Designing a minibinder against a bacterial DUF2267 protein

The target was a bacterial DUF2267 domain-containing protein. Its binding site was a mostly helical surface, with hydrophobic side chains bordered by histidines and basic residues.

Target sequence: MTIKRSSLTLDLEGVKGMSATGLEVFDTTLHKTHTWLKEVMEELGTEDRHRAYMALRAVLHALRDRLTVEEVAQLSAQLPMLVRGFFYEGWDPTGKPLKERHLEAFLAHVAQELKTPSGPAVDPEKAARAVFKVLAHRISQGEIADIRGLLPKELRALWPA

Starting binder, 63 residues: SEEDEDAEDVYEILDEDGELFAEIMENILENPAGADPELARLIREALEWFLRARKEYKERKSQ

Predicted starting complex, target first:
Amino acid sequence: MTIKRSSLTLDLEGVKGMSATGLEVFDTTLHKTHTWLKEVMEELGTEDRHRAYMALRAVLHALRDRLTVEEVAQLSAQLPMLVRGFFYEGWDPTGKPLKERHLEAFLAHVAQELKTPSGPAVDPEKAARAVFKVLAHRISQGEIADIRGLLPKELRALWPA
Amino acid sequence: SEEDEDAEDVYEILDEDGELFAEIMENILENPAGADPELARLIREALEWFLRARKEYKERKSQ
């Protein structure tokens, strides 16, 4: 059993006798991630949680790849642990930020990430607008302003007013 | 579920969304390339714990 002294080591034995998960850290990140996905579902108008996950991941990846390493770190610090996990999934900082920052290139990136074998892609612009609305609600106003200030005008227009 | 229709988020996660959350964590662990190694370790521990919690939840519900 890993002892309390390690803030990064979870007590798996604590699952017994708890509500559903038993560890506040995991309970917190599962709850926050579930909340984020529900908000994306609401903005997309879908009851498909998997589709919301795909949209959130795809838009975060497209945004991430247009940020510098420092900007990625600053944004990631405000993401729930599990969301931060898939935010970093497959990230290669080499050659980033991507040079093609206009709207068409951004939405093409989102569209590519939304391809699935089993169904049609979510509309990429709808996905981007939904995810940016959730970010604007969940991330600090200062960080959102910093991110928007780094983007070309046509990408800023995807963000809520 | 057979429990309260106003199920708490955590019960919904273990029951209805269990496969999705496991998939999310498994996807991260399959391609952790950009992730901080400590974050990847925490997600692996979370997945192992989540699968155990889910198994115990299902066993309790079936009794």
């Amino acid at each position: 059993m890993t002892i309390k002294r390690s803030s990064l080591t979870l007590d798996l034995e604590g699952v017994k006798g708890m509500s559903a998960t038993g560890l506040e850290v995991f309970d917190t990140t599962l709850h926050k991630t579930h909340t984020w996905l529900k908000e994306v579902m609401e903005e997309l108008g879908t009851e498909d949680r998997h589709r919301a996950y795909m949209a959130l991941r795809a838009v975060l990846h497209a945004l991430r790849d247009r940020l510098t390493v420092e900007e990625v770190a600053q944004l990631s610090a405000q993401l729930p642990m599990l969301v931060r996990g898939f935010f970093y999934e497959g990230w290669d900082p080499t050659g980033k930020p991507l040079k093609e920052r206009h709207l068409e290139a951004f939405l093409a990136h989102v569209a590519q990430e939304l391809k699935t074998p089993s169904g049609p892609a979510v509309d990429p612009e709808k996905a981007a607008r939904a995810v940016f609305k959730v970010l604007a609600h969940r991330i600090s106003q200062g960080e959102i302003a910093d991110i928007r200030g780094l983007l070309p005008k046509e990408l800023r227009a995807l963000w809520p007013a | 579920s057979e429990e309260d229709e106003d199920a708490e988020d955590v019960y919904e996660i273990l029951d209805e969304d269990g496969e999705l959350f496991a998939e999310i964590m498994e996807n991260i662990l399959e391609n952790p390339a950009g992730a901080d190694p400590e974050l990847a370790r925490l997600i692996r521990e979370a997945l192992e714990w989540f699968l155990r919690a889910r198994k115990e939840y299902k066993e309790r519900k079936s009794q």

The binder had two helices joined by a loop. Helix 1 set the acidic D9, E12 and D17 against target K38 and R49, and laid I13, L20, F21, I24, M25 and I28 along a strip that included target L30, H34, Y53, L82 and F86. Helix 2 reached target M81 and R84 near the loop, and the area around target F26 further along.

A script chose the substitutions, and each candidate was made from and compared with the best design so far. All structures and binding outcomes here were predicted by computer, and none was measured.

1. L42E/W49N improved predicted binding. Binder W49 had rested against target L12, V15, M18, L23 and F26, whereas the smaller asparagine met only target V25. E42 kept the leucine's contact with target M81. The binder settled into a shifted position, where its V10 reached target V15 and F26 and its D4 formed a salt bridge with target K16. Removing the bulky indole may have let helix 1 approach, although neither substitution was tested alone. Both were carried forward.

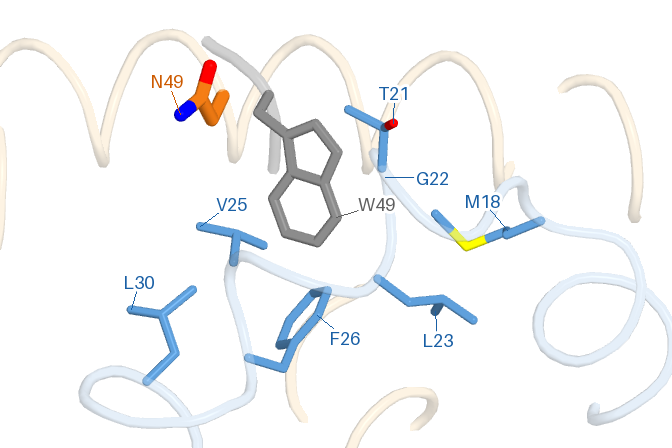
Binder W49N near target M18, L23, V25 and F26, with the old side chain in gray, the new one in orange and target residues in blue. The close-ups each come from a single predicted structure, whose polar contacts are dashed; only those that persist from model to model count as bonds in the text.

2. Y11S/L20W sharply reduced predicted binding. Binder Y11 had lain against target L8, D11 and L12, and binder L20 against target R49, H50 and Y53. The candidate could not be placed reliably. Serine may have been too small to cover the first patch, or tryptophan too large for the second.

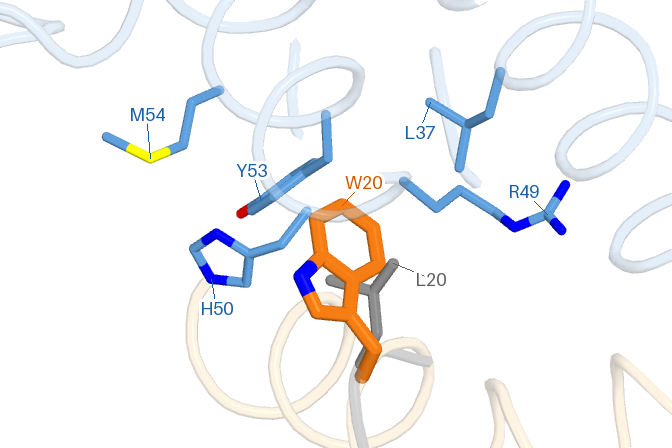
Binder L20W, overlaid on the earlier design's pose, beside target R49, H50 and Y53.

3. With D6Y/D9R/M25F, predicted affinity fell. Binder D9 had formed a salt bridge with target K38, but arginine only grazed target H31. The binder moved, with its Y6 meeting target E24 and D27 and its F25 keeping target L82 but losing L30. Reversing a charge beside a target lysine was a plausible cause.

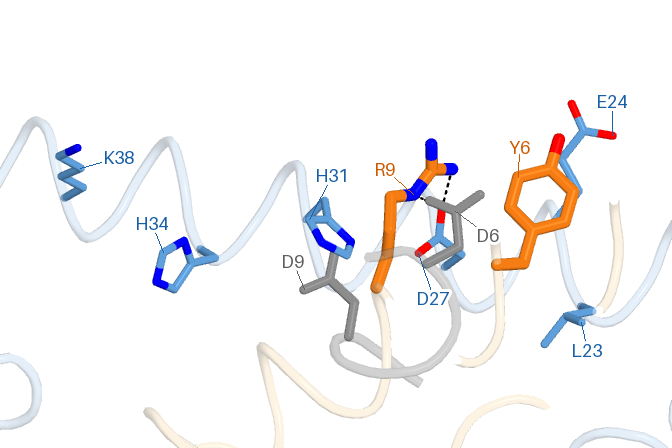
Binder D6Y/D9R with target E24, D27, H31 and K38.

4. L14F/E23F/L39Y made predicted affinity fall steeply. Binder L14 had contacted target M18 and F26, E23 had hydrogen-bonded to target H50, and L39 had leaned on target R84. No dependable complex emerged, so crowding by the added rings remained only a possible explanation.

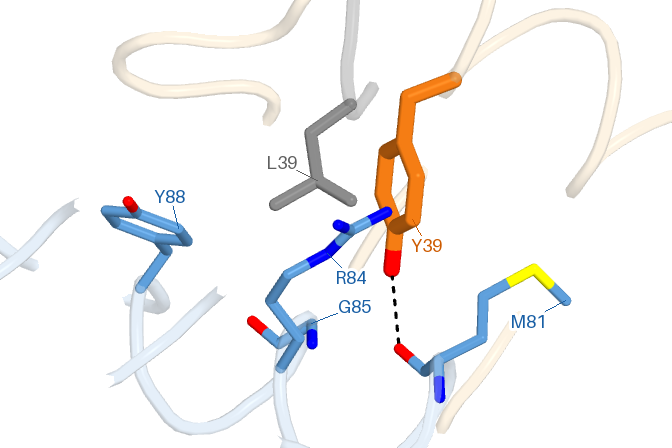
Binder L39Y beside target M81, R84 and Y88.

5. For A46P/R60E, predicted binding was greatly reduced. Binder A46 had made little contact, while R60 had hydrogen-bonded to the backbone of target G17 and lain against target M18. The new binding position was uncertain. Proline probably disturbed helix 2, and glutamate could not donate hydrogen bonds as arginine did.

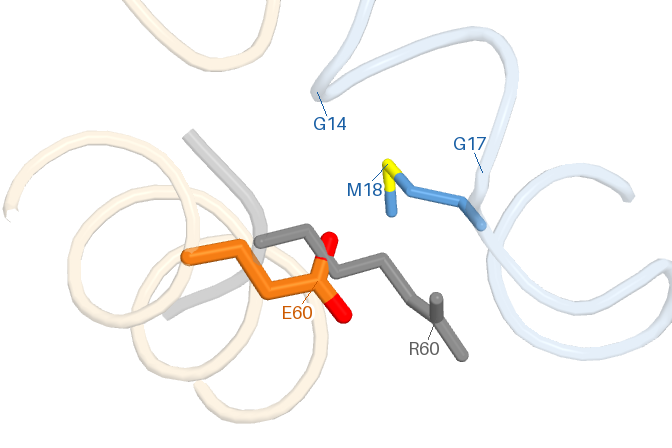
Binder R60E, overlaid on the earlier design's pose, near target G14, G17 and M18.

6. E8A/E42D left predicted binding essentially unchanged. Binder position 8 gave up a faint contact with target L8 and L12, and the shorter D42 scarcely reached target M81. Some contacts elsewhere also lapsed, including the salt bridge from binder D4 to target K16, suggesting that these interactions contributed little. The substitutions were not kept.

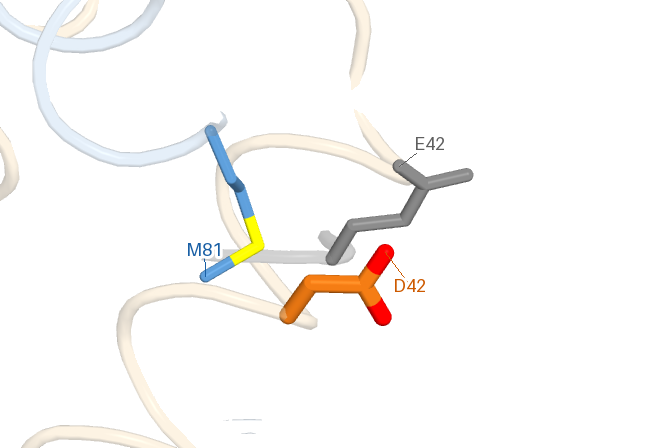
Binder E42D next to target M81.

7. With D17E/M25D/R60S, predicted affinity fell sharply. Binder D17 had paired with target R49, M25 had covered target L30 and L82, and R60 had bonded to target G17. No reliable arrangement was found. Placing aspartate against two leucines seemed especially costly, though the other substitutions may have contributed.

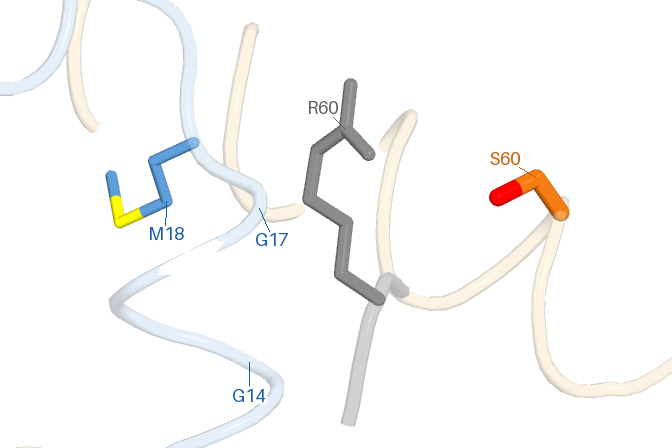
Binder R60S, overlaid on the earlier design's pose, with target G14, G17 and M18.

8. F21I/A33S/E56L greatly reduced predicted binding. The ring of binder F21 had fitted among target L30, T33, H34 and L82, where isoleucine made only glancing contact. Leucine at binder position 56 lost the hydrogen bonds to target S19, the loop's S33 only brushed target Y88 and its neighbours, and the binder slid. Losing either the ring or the polar anchor could have loosened the fit.

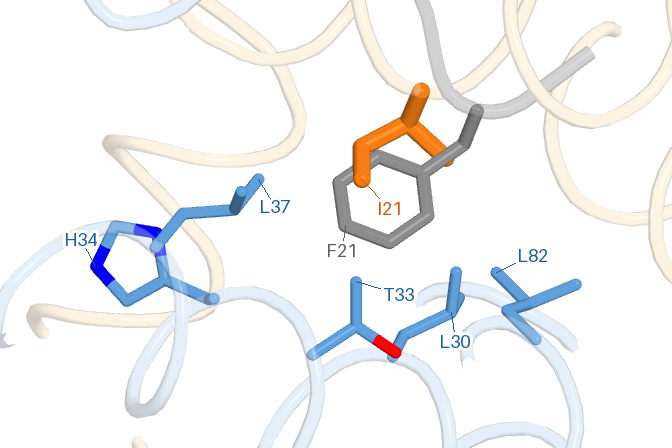
Binder F21I among target L30, T33, H34 and L82.

9. After E23P/I28Y/K61I, predicted affinity fell steeply. Binder E23 had bonded to target H50, I28 had sat against target G85 and F86, and K61 had been peripheral. The complex could not be modelled with confidence. Proline may have distorted helix 1, and tyrosine may have lacked room so close to the target backbone.

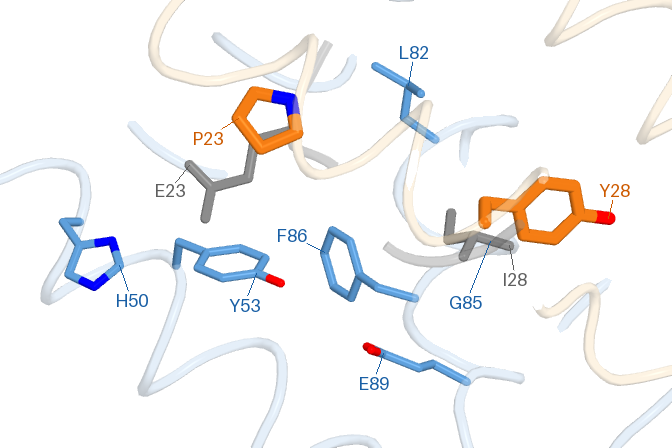
Binder I28Y/E23P with target H50, Y53, G85 and F86.

10. D17N/L39F/E56K strongly reduced predicted binding. The substitutions neutralized the partner of target R49, enlarged the side chain against target R84 and replaced the hydrogen-bond acceptor facing target S19 with a donor. Lost polar pairing was a reasonable inference, but there was no trustworthy structure to check it against.

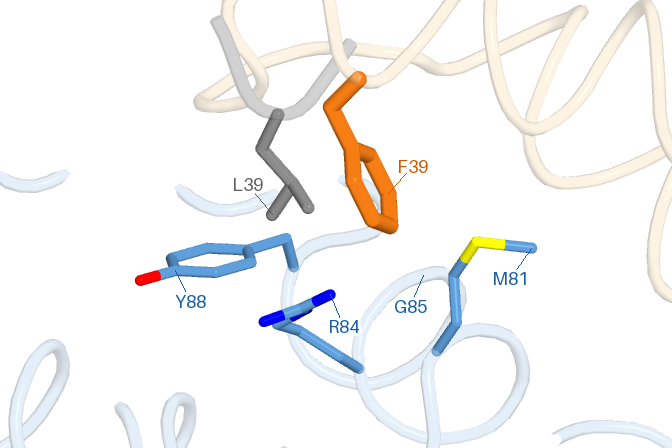
Binder L39F near target M81, R84 and Y88.

11. With D9R/E56L/Y57W, predicted binding was much reduced. Binder position 9 lost its salt bridge to target K38, though arginine bonded to target H31. Binder E56 and Y57 had together covered target G14, V15, M18 and S19, but neither replacement held a lasting contact in the shifted complex. The end of helix 2 appeared to have lost its hold.

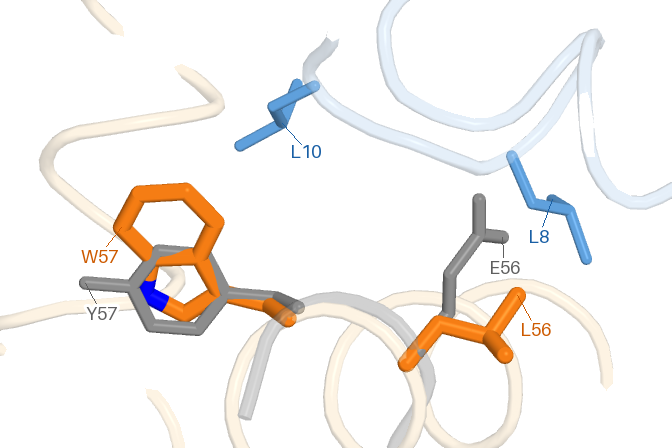
Binder Y57W/E56L with target L8 and L10, the old binder overlaid on the new pose.

12. E12R/F21L caused a large fall in predicted affinity. Binder E12 had bridged target K38 and R49 and hydrogen-bonded to target H34, which binder F21 also touched. The candidate's placement was unresolved. Arginine was probably repelled by the basic pair, and leucine lacked the broad face of the ring.

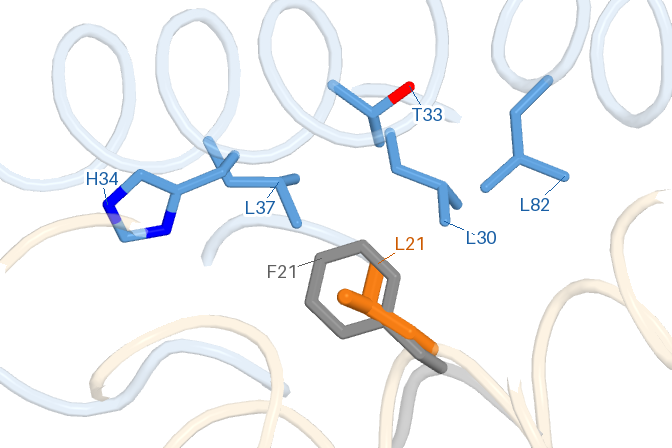
Binder F21L among target L30, T33, H34 and L82.

13. For M25Q/N27S/A33V, predicted affinity fell sharply. Binder M25 had contacted target L30 and L82, A33 had sat against target Y88, and N27 had only skimmed the surface. No convincing complex was obtained. Glutamine may have been too polar for the leucines, or valine too bulky for the loop.

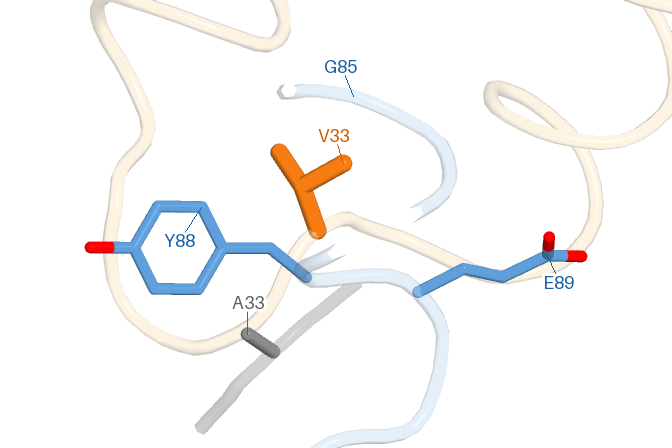
Binder A33V beside target G85, Y88 and E89.

14. With D6Y/A7F/F21Y, predicted affinity rose. Binder Y21 kept a ring against target T33, H34 and L82 and added a hydrogen bond to that histidine. Where binder D6 had hardly reached target H31, tyrosine lay against it and bonded to target D27. Binder F7 added target V15 to the alanine's contact with K16. Broader packing and new hydrogen bonds probably helped, though no single substitution could be credited. All three were carried forward.

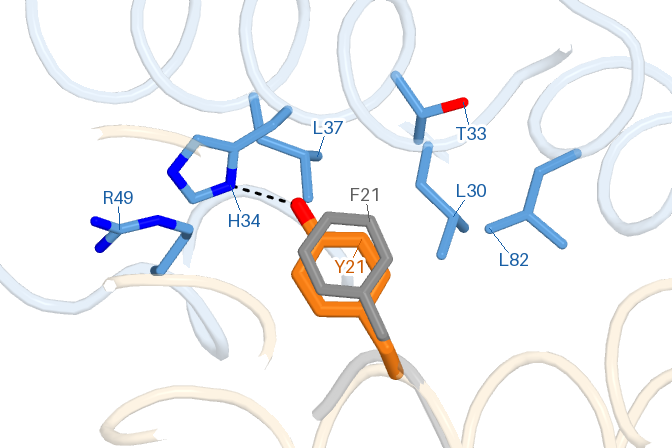
Binder F21Y among target L30, T33, H34 and L82.

15. E3L/Y11F/A35L left predicted binding about the same as that of candidate 14. Binder position 3 stayed off the target, F11 met target D11, and L35 lightly touched target G85 and Y88. The backbone hydrogen bond between binder N31 and target G90 disappeared. These edge changes seemed either minor or mutually offsetting, and they were not kept.

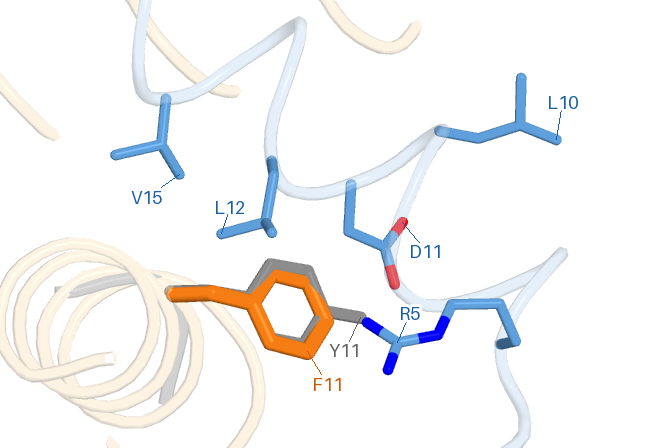
Binder Y11F near target D11, L12 and V15.

16. I13S/N27H greatly reduced predicted binding. Binder I13 had spanned target F26, L30 and H34. Serine retained target L30 and bonded to H34 but no longer reached F26, while binder H27 met target E89. The binder also shifted, drawing its V10 off target V15 and F26. The new polar contacts apparently could not replace the hydrophobic packing.

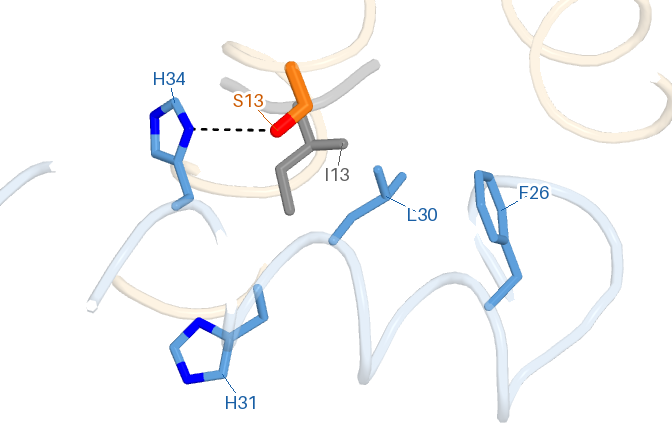
Binder I13S with target F26, L30, H31 and H34.

17. With E23R/I24R, predicted affinity fell steeply. Binder E23 had been only marginally in contact with target H50, but I24 had nestled among target Y53, L82 and F86. Although the new complex was too uncertain to interpret, a charge in that hydrophobic patch was the likelier problem.

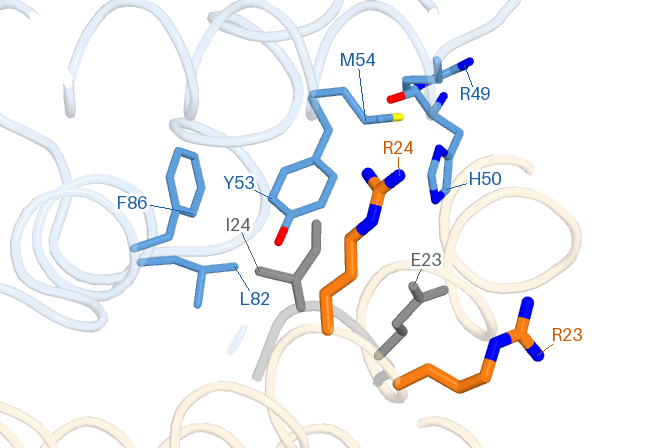
Binder I24R/E23R, overlaid on the earlier design's pose, with target H50, Y53, L82 and F86.

18. L14E/D17L/L20P sharply reduced predicted binding. Binder position 14 lost target M18 and F26, and position 20 lost target R49, H50 and Y53. The binder adopted a different arrangement, in which L17 met target Y53 and L82 in place of the aspartate's salt bridge to target R49. Mismatched polarity and a proline within helix 1 could each have contributed.

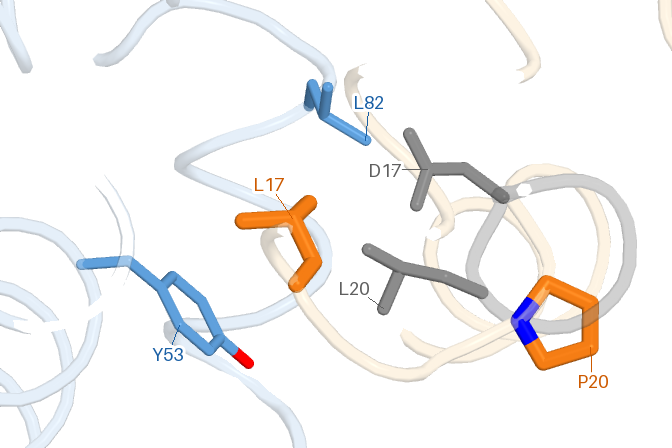
Binder D17L/L20P with target Y53 and L82, the old binder overlaid on the new pose.

19. For E23Q/L39K, predicted binding was greatly reduced. Binder Q23 grazed target H50 as glutamate had, and K39 kept target R84 while adding Y88. Further away, binder I13 lost target F26, and E56 lost target M18 and its bond to the S19 backbone. Repulsion between lysine and target R84 was possible, but the local contacts did not explain so large a fall.

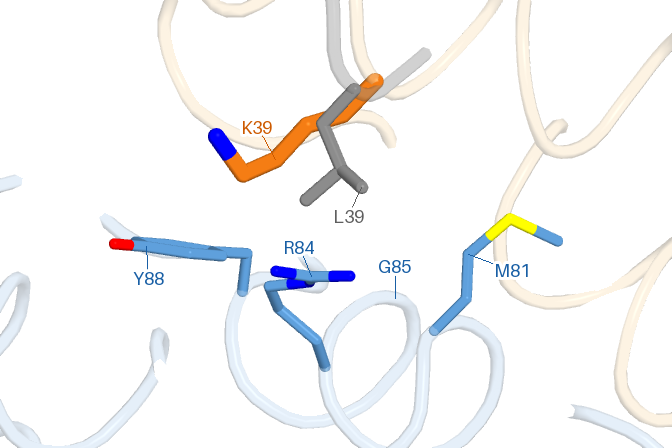
Binder L39K beside target M81, R84 and Y88.

The best design overall was candidate 14, which carried D6Y/A7F/F21Y/L42E/W49N. Its predicted binding was greatly improved over the start, and its interface was modelled with confidence.

Final sequence: SEEDEYFEDVYEILDEDGELYAEIMENILENPAGADPELAREIREALENFLRARKEYKERKSQ

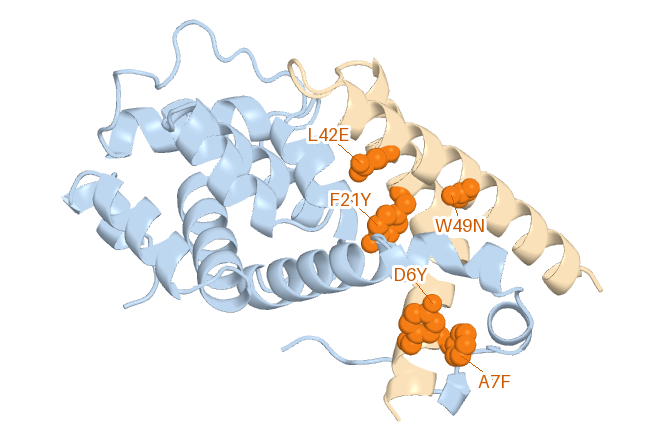
The whole final complex, with the target in pale blue, the binder in pale orange and side chains that differ from the start as orange spheres.

Because substitutions always came in groups, the preferences at single positions were inferred. The predictions favored a hydrophobic face on helix 1, with binder V10, I13 and L14 around target F26, and binder L20, I24, M25 and I28 along target Y53, L82 and F86. Between these groups, binder position 21 did best with an aromatic ring, and tyrosine there could also bond to target H34. Alongside, acidic side chains at binder positions 9, 12 and 17 matched target K38 and R49.

Around that core, the predictions favored aromatics at binder positions 6 and 7, a side chain smaller than tryptophan at 49, and leucine at 39. Binder E56, Y57 and R60 supplied packing and hydrogen bonds along target G14 to S19. The predictions argued against positive charges facing the target's basic residues, polar or oversized side chains on the hydrophobic face, loss of the hydrogen-bonding groups at the end of helix 2, and proline in either helix.